# Reshaping a nanobody against an ABC transporter ATP-binding domain

The starting design is a nanobody that sits on a mostly loop-built surface of the ATP-binding domain of a Synechococcales ABC transporter, possibly a manganese transporter.

Target sequence: MESINYQNYRIDAENICVDYNGKVALYDANLRLKPGQICGLVGMNGAGKTTFFNALTGFVNISKGKIRINGESLRSAQKDQTIAYVPQNEGIDSQFPISVWDVVMMGRYGSMNIFRCPRESDVQAVKDAIERVDLTDHLSTPIGNLSGGQRKRTFLARAIAQRASILLLDEPFSGVDIRTEKLISELFIQFKNEGKTILLSTHDMIHVREFCDLVLLINKTVVAYGETSEVFTPENITTTFGGISPDFLFGPES

Starting nanobody: EVQLVESGGGLVQPGGSLRLSCAASGRTDGILAMGWFRQAPGKGRELVASIIASDGRTYYPDSVEGRFTISRDNAKRMVYLQMNSLRAEDTAVYYCAALRVGPNGEYKYYWGQGTQVTVSS

Predicted starting complex, target first:
């Protein structure tokens, strides 16, 4: 595994710029993550968080900069399905009887045509993924009948089934109960021990301090980036949110 | 984009049969499910048949089970609805629908323009 990463970084995004028809969405953005690191992406809505995820997944083209994944091009990483994206829960289909199994199996197809028959290895990967998110009793449950927490865990299972080394997670704790939050927290420990790299967005600052080794504070560009204990300070937060008091973004000891 | 075009609707006597066809074109990779919905005048749109892309599993509500059969031809990118033993209450506009999952895990519905089925003496 480490023999493949000649640059010792799993994600190396250097001076990333993105604009939409002349409107700058992100400029001079930098991020470097190693295997086993968890980084929190923190900023206001419109600060470039979604744009950064879209650049890393190849969903949008960068206008400047370079992205390297395991020392290779982004196109190579897309072909190898190295990056799994878990969006905040949108567009859930309740009109078709699509089960947990069906959604998780999509992790084995990537962006390719899904009309191929599953291989034995695909079936096993889906079974393992569903077990890891504690949904074994719900294999045939229609996705529309799930709680918000169960849906979140289903999407996590799809990313697990992909066997990606990089997880991009959009608000993974939003809208979940305490039991689901604990399960997701335990999964993050497991992912870290497996050497996976995680970039997550969250507005819960307790989670940033608890789980994130690194923090990227963003407002269309990098405000501060580094180890959470050094960077996640009231001063940097105030700068990131345009002078908004840290009291609204943190608990009592922020 | 996914584009869906229905055909095969028409006027038929009670007890008769019709076969609806749905041609899928455009970005059809990532389609997780396809199916047929119908909407009678003054009523909501209801699912009458679906097929899951991964294993071909089908579903029918009680109102049409045993009379309607959904099938697909993956090579031709076609989905069919065979409707037998038609009744007056089957009169509706029938819509082909597809659920596609995108590379970032987002889901989107695509709908055809609909085809009229009228069951009348």
């Amino acid at each position: 595994m480490e023999s493949i990463n000649y640059q010792n970084y799993r994600i190396d995004a250097e001076n990333i710029c993105v604009d939409y028809n002349g409107k700058v969405a992100l400029y001079d953005a930098n991020l470097r993550l190693k295997p086993g690191q968890i980084c929190g992406l923190v900023g206001m809505n419109g600060a470039g968080k979604t744009t950064f995820f879209n650049a890393l997944t190849g969903f949008v083209n960068i206008s400047k900069g370079k992205i390297r994944i395991n020392g290779e091009s982004l196109r190579s990483a897309q072909k190898d399905q190295t990056i799994a994206y878990v969006p905040q829960n949108e567009g859930i289909d309740s009109q078709f009887p699509i089960s947990v199994w069906d959604v998780v199996m999509m992790g084995r197809y990537g962006s390719m045509n899904i009309f191929r028959c599953p291989r034995e290895s695909d079936v096993q990967a889906v079974k393992d993924a569903i077990e890891r998110v504690d949904l074994t009793d719900h294999l045939s449950t229609p996705i529309g009948n799930l709680s918000g927490g169960q849906r979140k865990r289903t999407f996590l299972a799809r990313a697990i089934a992909q066997r990606a080394s990089i997880l991009l997670l959009d608000e993974p704790f939003s809208g979940v109960d305490i039991r689901t939050e604990k399960l997701i927290s335990e999964l993050f420990i497991q992912f870290k021990n497996e050497g996976k790299t995680i970039l997550l967005s969250t507005h819960d600052m307790i989670h940033v301090r608890e789980f994130c080794d690194l923090v990227l504070l963003i407002n269309k560009t990098v405000v501060a980036y580094g180890e959470t204990s050094e960077v996640f300070t009231p001063e940097n937060i105030t700068t990131t949110f345009g002078g908004i008091s840290p009291d609204f973004l943190f608990g009592p000891e922020s | 984009e996914v584009q869906l075009v229905e055909s095969g609707g028409g006027l038929v006597q009670p007890g008769g049969s019709l076969r609806l066809s749905c041609a899928a074109s455009g970005r059809t990779d990532g389609i997780l499910a396809m199916g047929w919905f119908r909407q009678a005048p003054g009523k909501g749109r209801e699912l009458v048949a679906s097929i899951i892309a991964s294993d071909g599993r089908t579903y029918y509500p009680d109102s049409v089970e045993g009379r309607f059969t959904i099938s697909r031809d993956n090579a031709k990118r076609m989905v069919y609805l065979q409707m037998n033993s038609l009744r007056a209450e089957d009169t509706a506009v029938y819509y082909c629908a597809a659920l596609r999952v995108g590379p970032n895990g987002e889901y989107k519905y695509y709908w055809g323009q609909g085809t009229q089925v009228t069951v009348s003496s």

Numbering runs sequentially along each chain and follows no antibody scheme. Binder Ala33, Phe37, Leu47, Ser50, Leu99 and Tyr109 gather around target Phe96, while binder Leu32 and Val101 rest on target Met106. In CDR2, Arg57 forms a salt bridge with target Asp102, which also has the like-charged binder Asp55 nearby.

The structures and every effect on binding are computational calls from a predictive model, not measurements.

## Gly105Ser/Tyr109Ile

Q: What does Gly105Ser/Tyr109Ile do in CDR3?

A: Predicted binding is essentially unchanged, and the parent sequence stays. Where glycine made little contact, Ser105 hydrogen-bonds to target Arg158 and the backbone of target Tyr85. Binder Ile109 keeps target Asp93 and Phe96 but loses Gln95, so gains and losses may cancel.

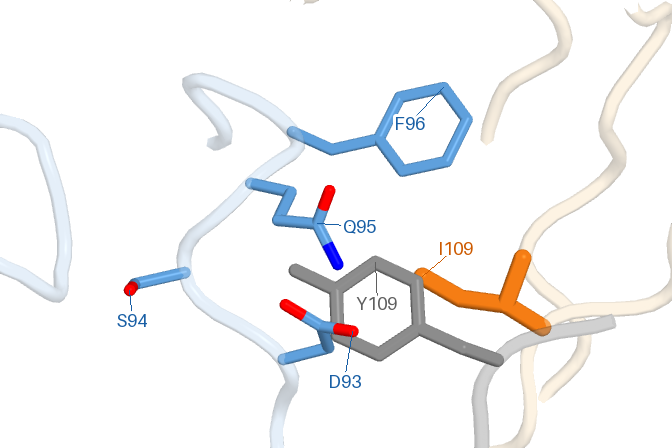
Tyr109Ile beside target Asp93, Gln95 and Phe96, with the old side chain gray, the new one orange and target residues blue. Each close-up shows one of several predicted models, with close polar atoms joined by dashes; the text follows the consensus of the predictions, so the two can differ.

## Asp29Val/Ala33Lys/Arg57Leu

Q: How does Asp29Val/Ala33Lys/Arg57Leu, in CDR1 and CDR2, fare?

A: It ranks far worse and cannot be placed reliably on the target. A long, charged lysine replaces the small alanine against target Phe96, and leucine cannot make the salt bridge from binder Arg57 to target Asp102. Either could be responsible; binder Asp29 had little contact to lose.

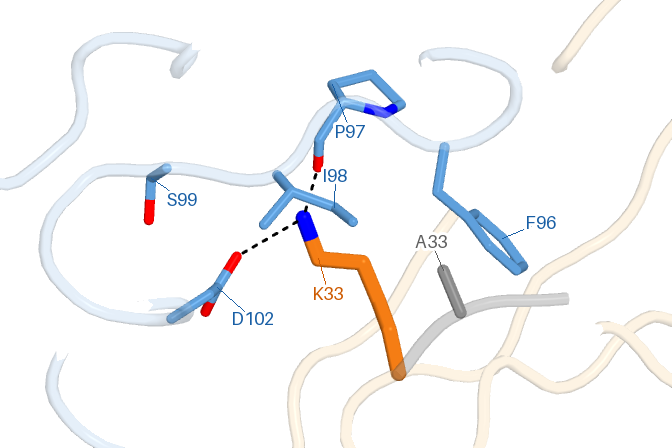
Ala33Lys with target Phe96, Pro97, Ile98 and Asp102.

## Gly30Met/Ser54Arg/Leu99Val

Q: What follows from Gly30Met/Ser54Arg/Leu99Val, one substitution in each CDR?

A: The modelled interaction gets weaker. Binder Met30 gains contact with target Met106 and Tyr109, and Arg54 with target Met105 and Pro118. However, the shorter Val99 hardly reaches target Phe96, and contacts with target Ile114 and Phe115 are lost elsewhere. The new packing apparently fails to make up for the old.

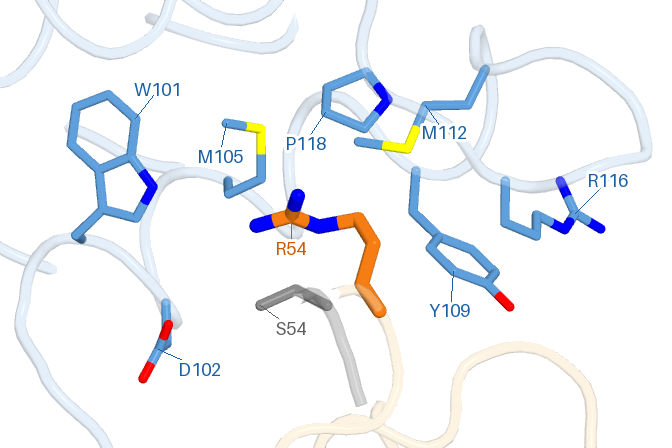
Ser54Arg with target Asp102, Met105 and Pro118.

## Ala53Val/Leu99His

Q: What is the effect of Ala53Val/Leu99His?

A: The mutant is a much poorer predicted binder, with no dependable placement. Binder Ala53 lay against target Ile114, and Leu99 against target Phe96. A branched valine may crowd the first site, or a more polar histidine may suit the second poorly.

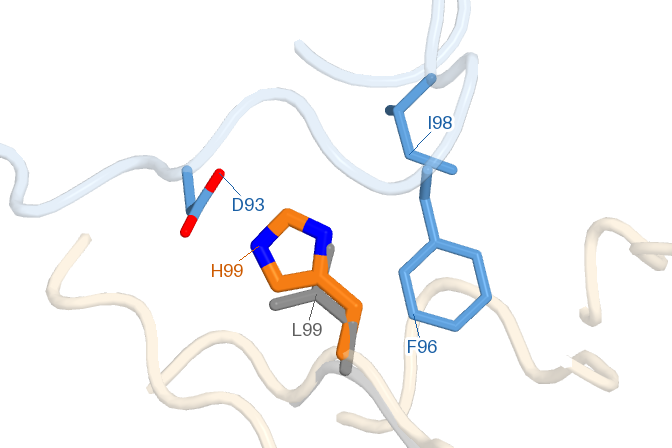
Leu99His with target Asp93, Phe96 and Ile98.

## Thr28Val/Gly35Lys/Tyr59Ile

Q: How does the design respond to Thr28Val/Gly35Lys/Tyr59Ile?

A: Predicted binding is greatly reduced, and the binder's position becomes uncertain. Binder Gly35 lay at the edge of target Phe96, where there may be no room for lysine. The other substitutions could also contribute, since Tyr59 rested on target Pro97 and Thr28 grazed target Phe115.

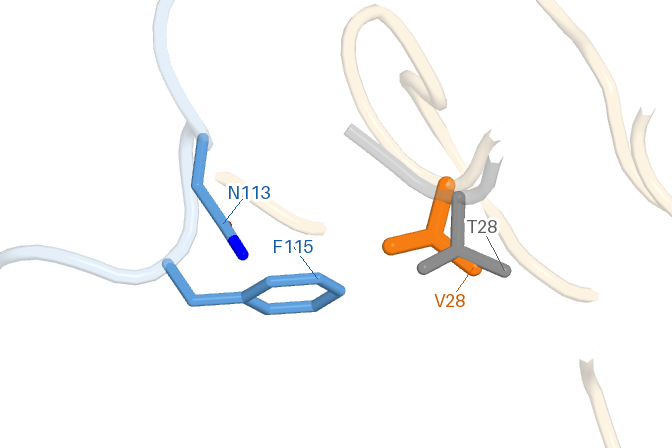
Thr28Val, laid onto the earlier design's pose, near target Asn113 and Phe115.

## Leu99Arg/Tyr107Trp

Q: What happens in CDR3 with Leu99Arg/Tyr107Trp?

A: This mutant ranks far worse. Arg99 stays against target Phe96 and adds a salt bridge to target Asp93. Trp107 trades the tyrosine's contacts with target Gly91, Ile92 and Phe155 for Ile98, Met106 and a hydrogen bond to Glu90. These contacts alone do not explain the drop, though burying charge beside target Phe96 may be costly.

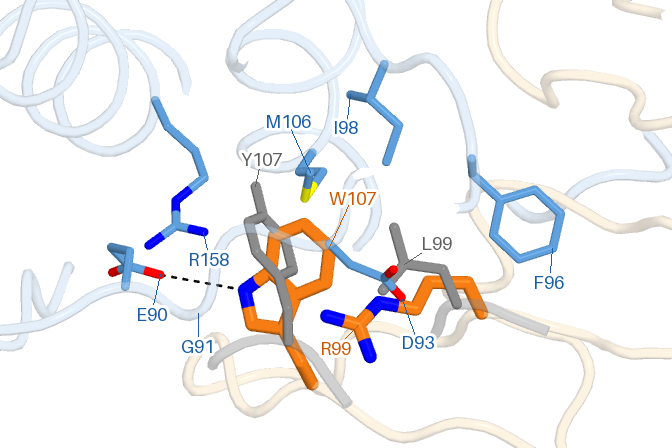
Leu99Arg/Tyr107Trp with target Glu90, Asp93, Phe96, Ile98 and Met106.

## Ile52Leu/Ser54Asn/Leu99Lys

Q: Where does Ile52Leu/Ser54Asn/Leu99Lys rank?

A: It ranks far below the parent sequence, and no trustworthy complex emerges. The CDR2 substitutions near target Asp102 are chemically mild, whereas Lys99 again brings charge toward target Phe96. That suggests a preference for leucine there, although it was never changed alone.

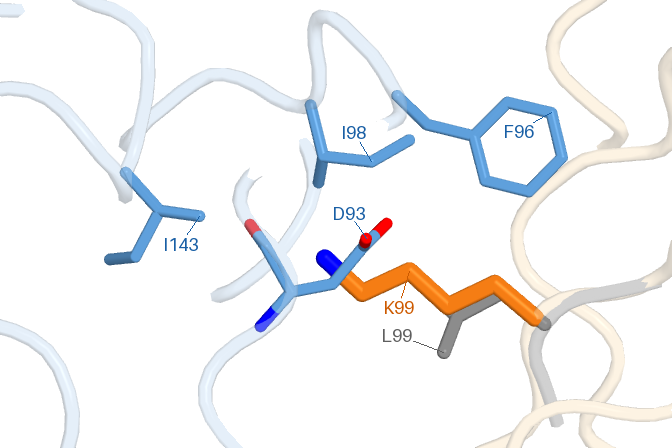
Leu99Lys, laid onto the earlier design's pose, with target Asp93, Phe96 and Ile98.

## Gly105Phe/Tyr107Leu

Q: What does Gly105Phe/Tyr107Leu do in CDR3?

A: Predicted binding is improved, and this becomes the parent sequence. Where glycine scarcely met the target, Phe105 lies against target Met106, Gly107 and Arg158. The smaller Leu107 keeps target Ile92 and exchanges Gly91 and Phe155 for Met106. An aromatic ring can cover methionine and the flank of arginine as glycine and serine cannot, but either substitution may contribute.

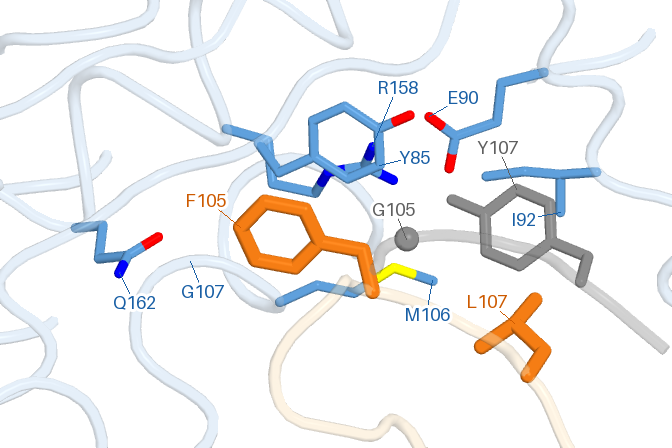
Gly105Phe/Tyr107Leu with target Ile92, Met106, Gly107 and Arg158.

## Ala33Asp/Gly35Asn/Arg57Tyr

Q: How does Ala33Asp/Gly35Asn/Arg57Tyr compare with the new parent sequence?

A: It is a far poorer predicted binder, lacking a reliable docked position. Asp33 and Asn35 put polar groups where small residues bordered target Phe96, and Tyr57 removes the charge that paired with target Asp102. Both the nonpolar fit and the charge pairing probably suffer.

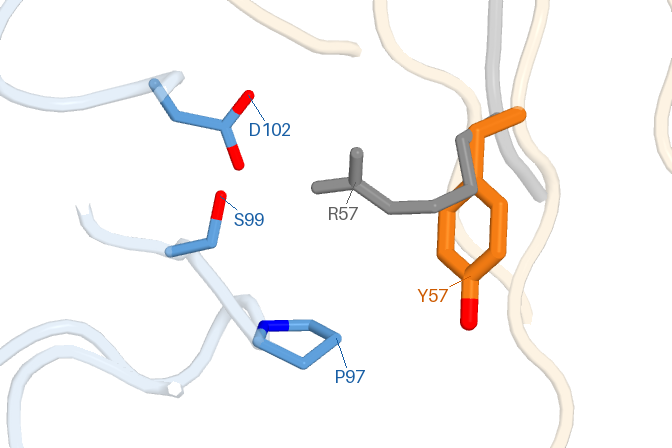
Arg57Tyr, laid onto the earlier design's pose, with target Pro97, Ser99 and Asp102.

## Asp29Met/Tyr59Leu/Asn104Tyr

Q: What comes of Asp29Met/Tyr59Leu/Asn104Tyr, spread across the CDRs?

A: The modelled interaction gets stronger, and all three substitutions are carried forward. Asn104 only brushed target Thr57 and Phe59, whereas Tyr104 settles against both and against target Ile83, a largely nonpolar patch suited to a ring. Binder Met29 reaches target Gly110, Leu59 retains target Pro97, and the unchanged Pro103 meets target Gln78. The broader packing plausibly explains the gain.

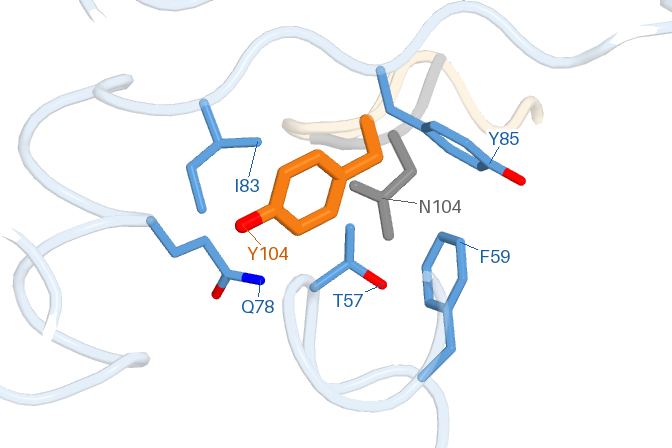
Asn104Tyr with target Thr57, Phe59, Gln78, Ile83 and Tyr85.

## Ser50Lys/Tyr109Phe

Q: What is the result of Ser50Lys/Tyr109Phe?

A: Predicted binding is sharply reduced. Both residues still touch target Phe96, and Lys50 adds a hydrogen bond to the backbone of target Pro97. But Phe109 loses the tyrosine's bond to the backbone of target Gln95, while binder Leu47 and Leu59 leave target Phe96 and Pro97. Since Tyr109Ile was tolerated in an earlier mutant, crowding by lysine seems the likelier cause.

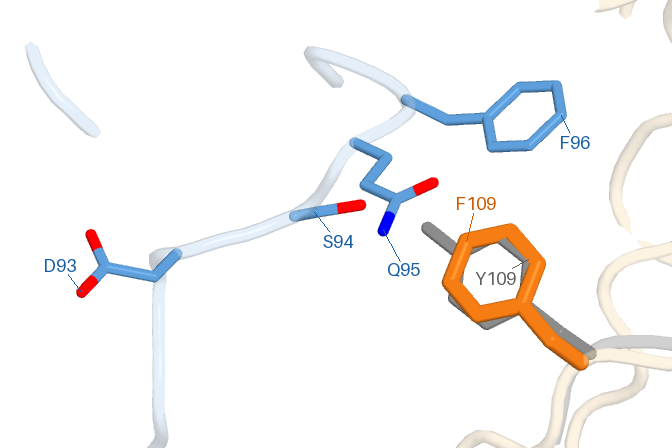
Tyr109Phe with target Asp93, Ser94, Gln95 and Phe96.

## Thr28Ile/Ser54Arg/Leu59Ala

Q: How does Thr28Ile/Ser54Arg/Leu59Ala fare?

A: It ranks much worse. In the current parent sequence, Thr28 hydrogen-bonds to target Asn113 and Ser54 to target Asp102. Both bonds disappear: Ile28 makes no lasting contact, and Arg54 lies against target Pro118. Binder Ala59 hardly reaches target Pro97, and the backbone bond between binder Gly30 and target Met112 is lost too. These losses probably add up.

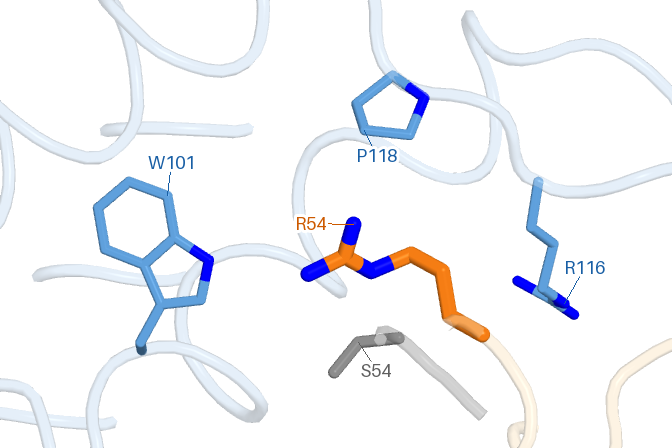
Ser54Arg, with the old binder laid onto the new pose, near target Trp101, Arg116 and Pro118.

## Met34Leu/Ile51Met

Q: What does Met34Leu/Ile51Met do in CDR1 and CDR2?

A: The modelled interaction gets much weaker. Met34 pressed against target Ile114 and Phe115, but Leu34 only skims target Phe96 and Phe115. Binder position 51 has little contact either way. Other CDR1 contacts with target Met112 and Phe115 also vanish, suggesting that even these conservative substitutions disturb how the loop is supported.

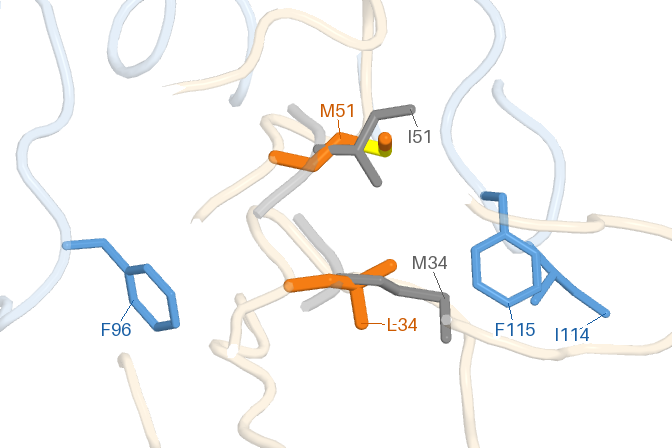
Met34Leu/Ile51Met with target Phe96, Ile114 and Phe115.

## Ile52Trp/Gly102Leu

Q: What happens with Ile52Trp/Gly102Leu, in CDR2 and CDR3?

A: The mutant is a better predicted binder and becomes the parent sequence. Ile52 had only glancing contacts, while the broad Trp52 ring spans target Phe96, Pro97, Ile98 and Asp102. Hydrogen bonds also appear from the binder's Ser54 backbone to target Trp101, and from binder Tyr109 to target Ser94. Leu102, like the glycine, merely grazes target Tyr109. The contacts point toward tryptophan, but its effect is not isolated.

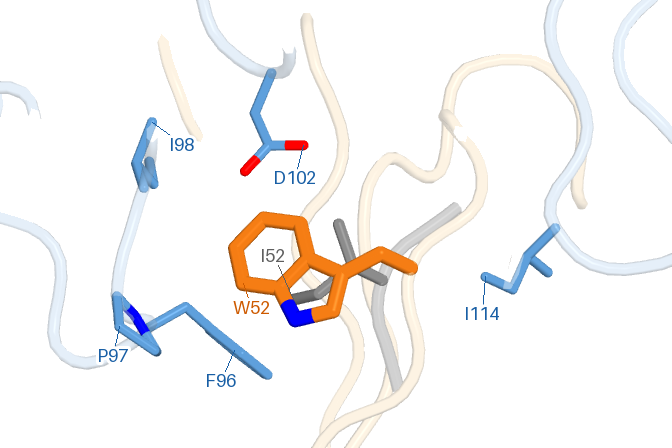
Ile52Trp with target Phe96, Pro97, Ile98 and Asp102.

## Met29Asp/Trp52Ala/Phe105Gly

Q: Where does Met29Asp/Trp52Ala/Phe105Gly rank?

A: It ranks worse than the parent sequence. Met29 covered target Gly110 to Met112, Trp52 the stretch around target Pro97, and Phe105 target Met106, Gly107, Tyr109 and Arg158. Their smaller replacements make only faint contact, consistent with the large side chains helping as a group.

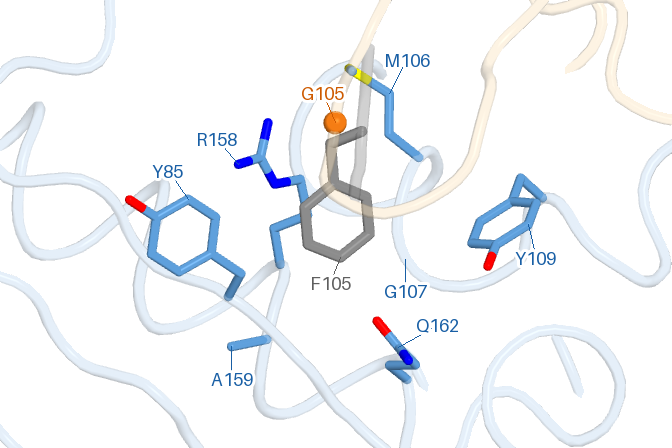
Phe105Gly with target Met106, Gly107, Tyr109 and Arg158.

## Val101Lys/Gly102Leu site: Val101Lys/Leu102Arg

Q: How does CDR3 respond to Val101Lys/Leu102Arg?

A: Predicted binding is greatly reduced. Val101 nestled against target Met106, Tyr109 and Met112, of which Lys101 keeps only Met106, and Arg102 finds no stable partner. Binder Pro103 and Phe105 also lose target Tyr109. Adjacent positive charges probably suit this nonpolar surface poorly.

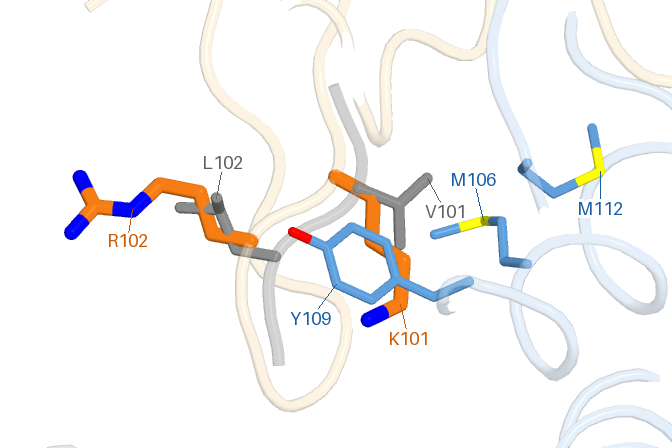
Val101Lys/Leu102Arg with target Met106, Tyr109 and Met112.

## The resulting design

The best design combines Asp29Met/Ile52Trp/Tyr59Leu/Gly102Leu/Asn104Tyr/Gly105Phe/Tyr107Leu. It ranks far better than the start, and its interface is confidently predicted.

Final nanobody: EVQLVESGGGLVQPGGSLRLSCAASGRTMGILAMGWFRQAPGKGRELVASIWASDGRTLYPDSVEGRFTISRDNAKRMVYLQMNSLRAEDTAVYYCAALRVLPYFELKYYWGQGTQVTVSS

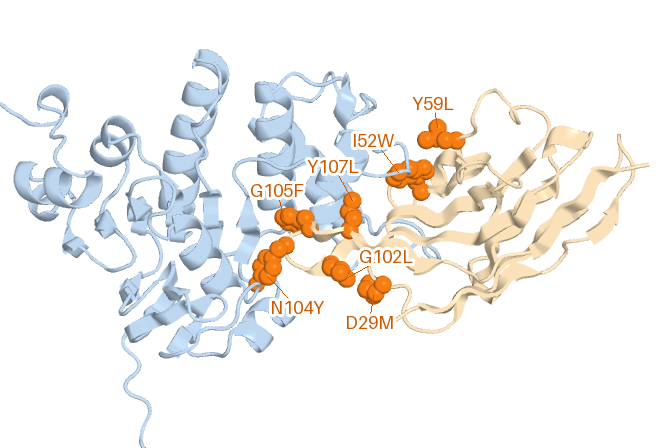
The whole final complex, with the target pale blue, the binder pale orange and side chains that differ from the start as orange spheres.

## What this target wants

Every mutant carries several substitutions, so preferences at single positions are inferences. The predictions favor an uncharged pocket around target Phe96, with small binder residues at 33, 35 and 50, leucine at 99, and Phe37, Leu47 and Tyr109 alongside.

Around that pocket they favor broad nonpolar coverage: binder Trp52 and Leu59 on target Pro97, Val101, Phe105 and Leu107 on target Met106, and Tyr104 on target Phe59 and Ile83. In CDR1, Met29 and Met34 suit the target loop from Gly110 to Phe115. The favored polar residues are binder Thr28 for target Asn113, and Ser54 and Arg57 for target Asp102.

The predictions disfavor new charges near target Phe96 or at binder 101 and 102, trimming the large contact residues, and changing binder Met34 and Ile51 together. They give little reason to trade nonpolar fit for an extra salt bridge or hydrogen bond.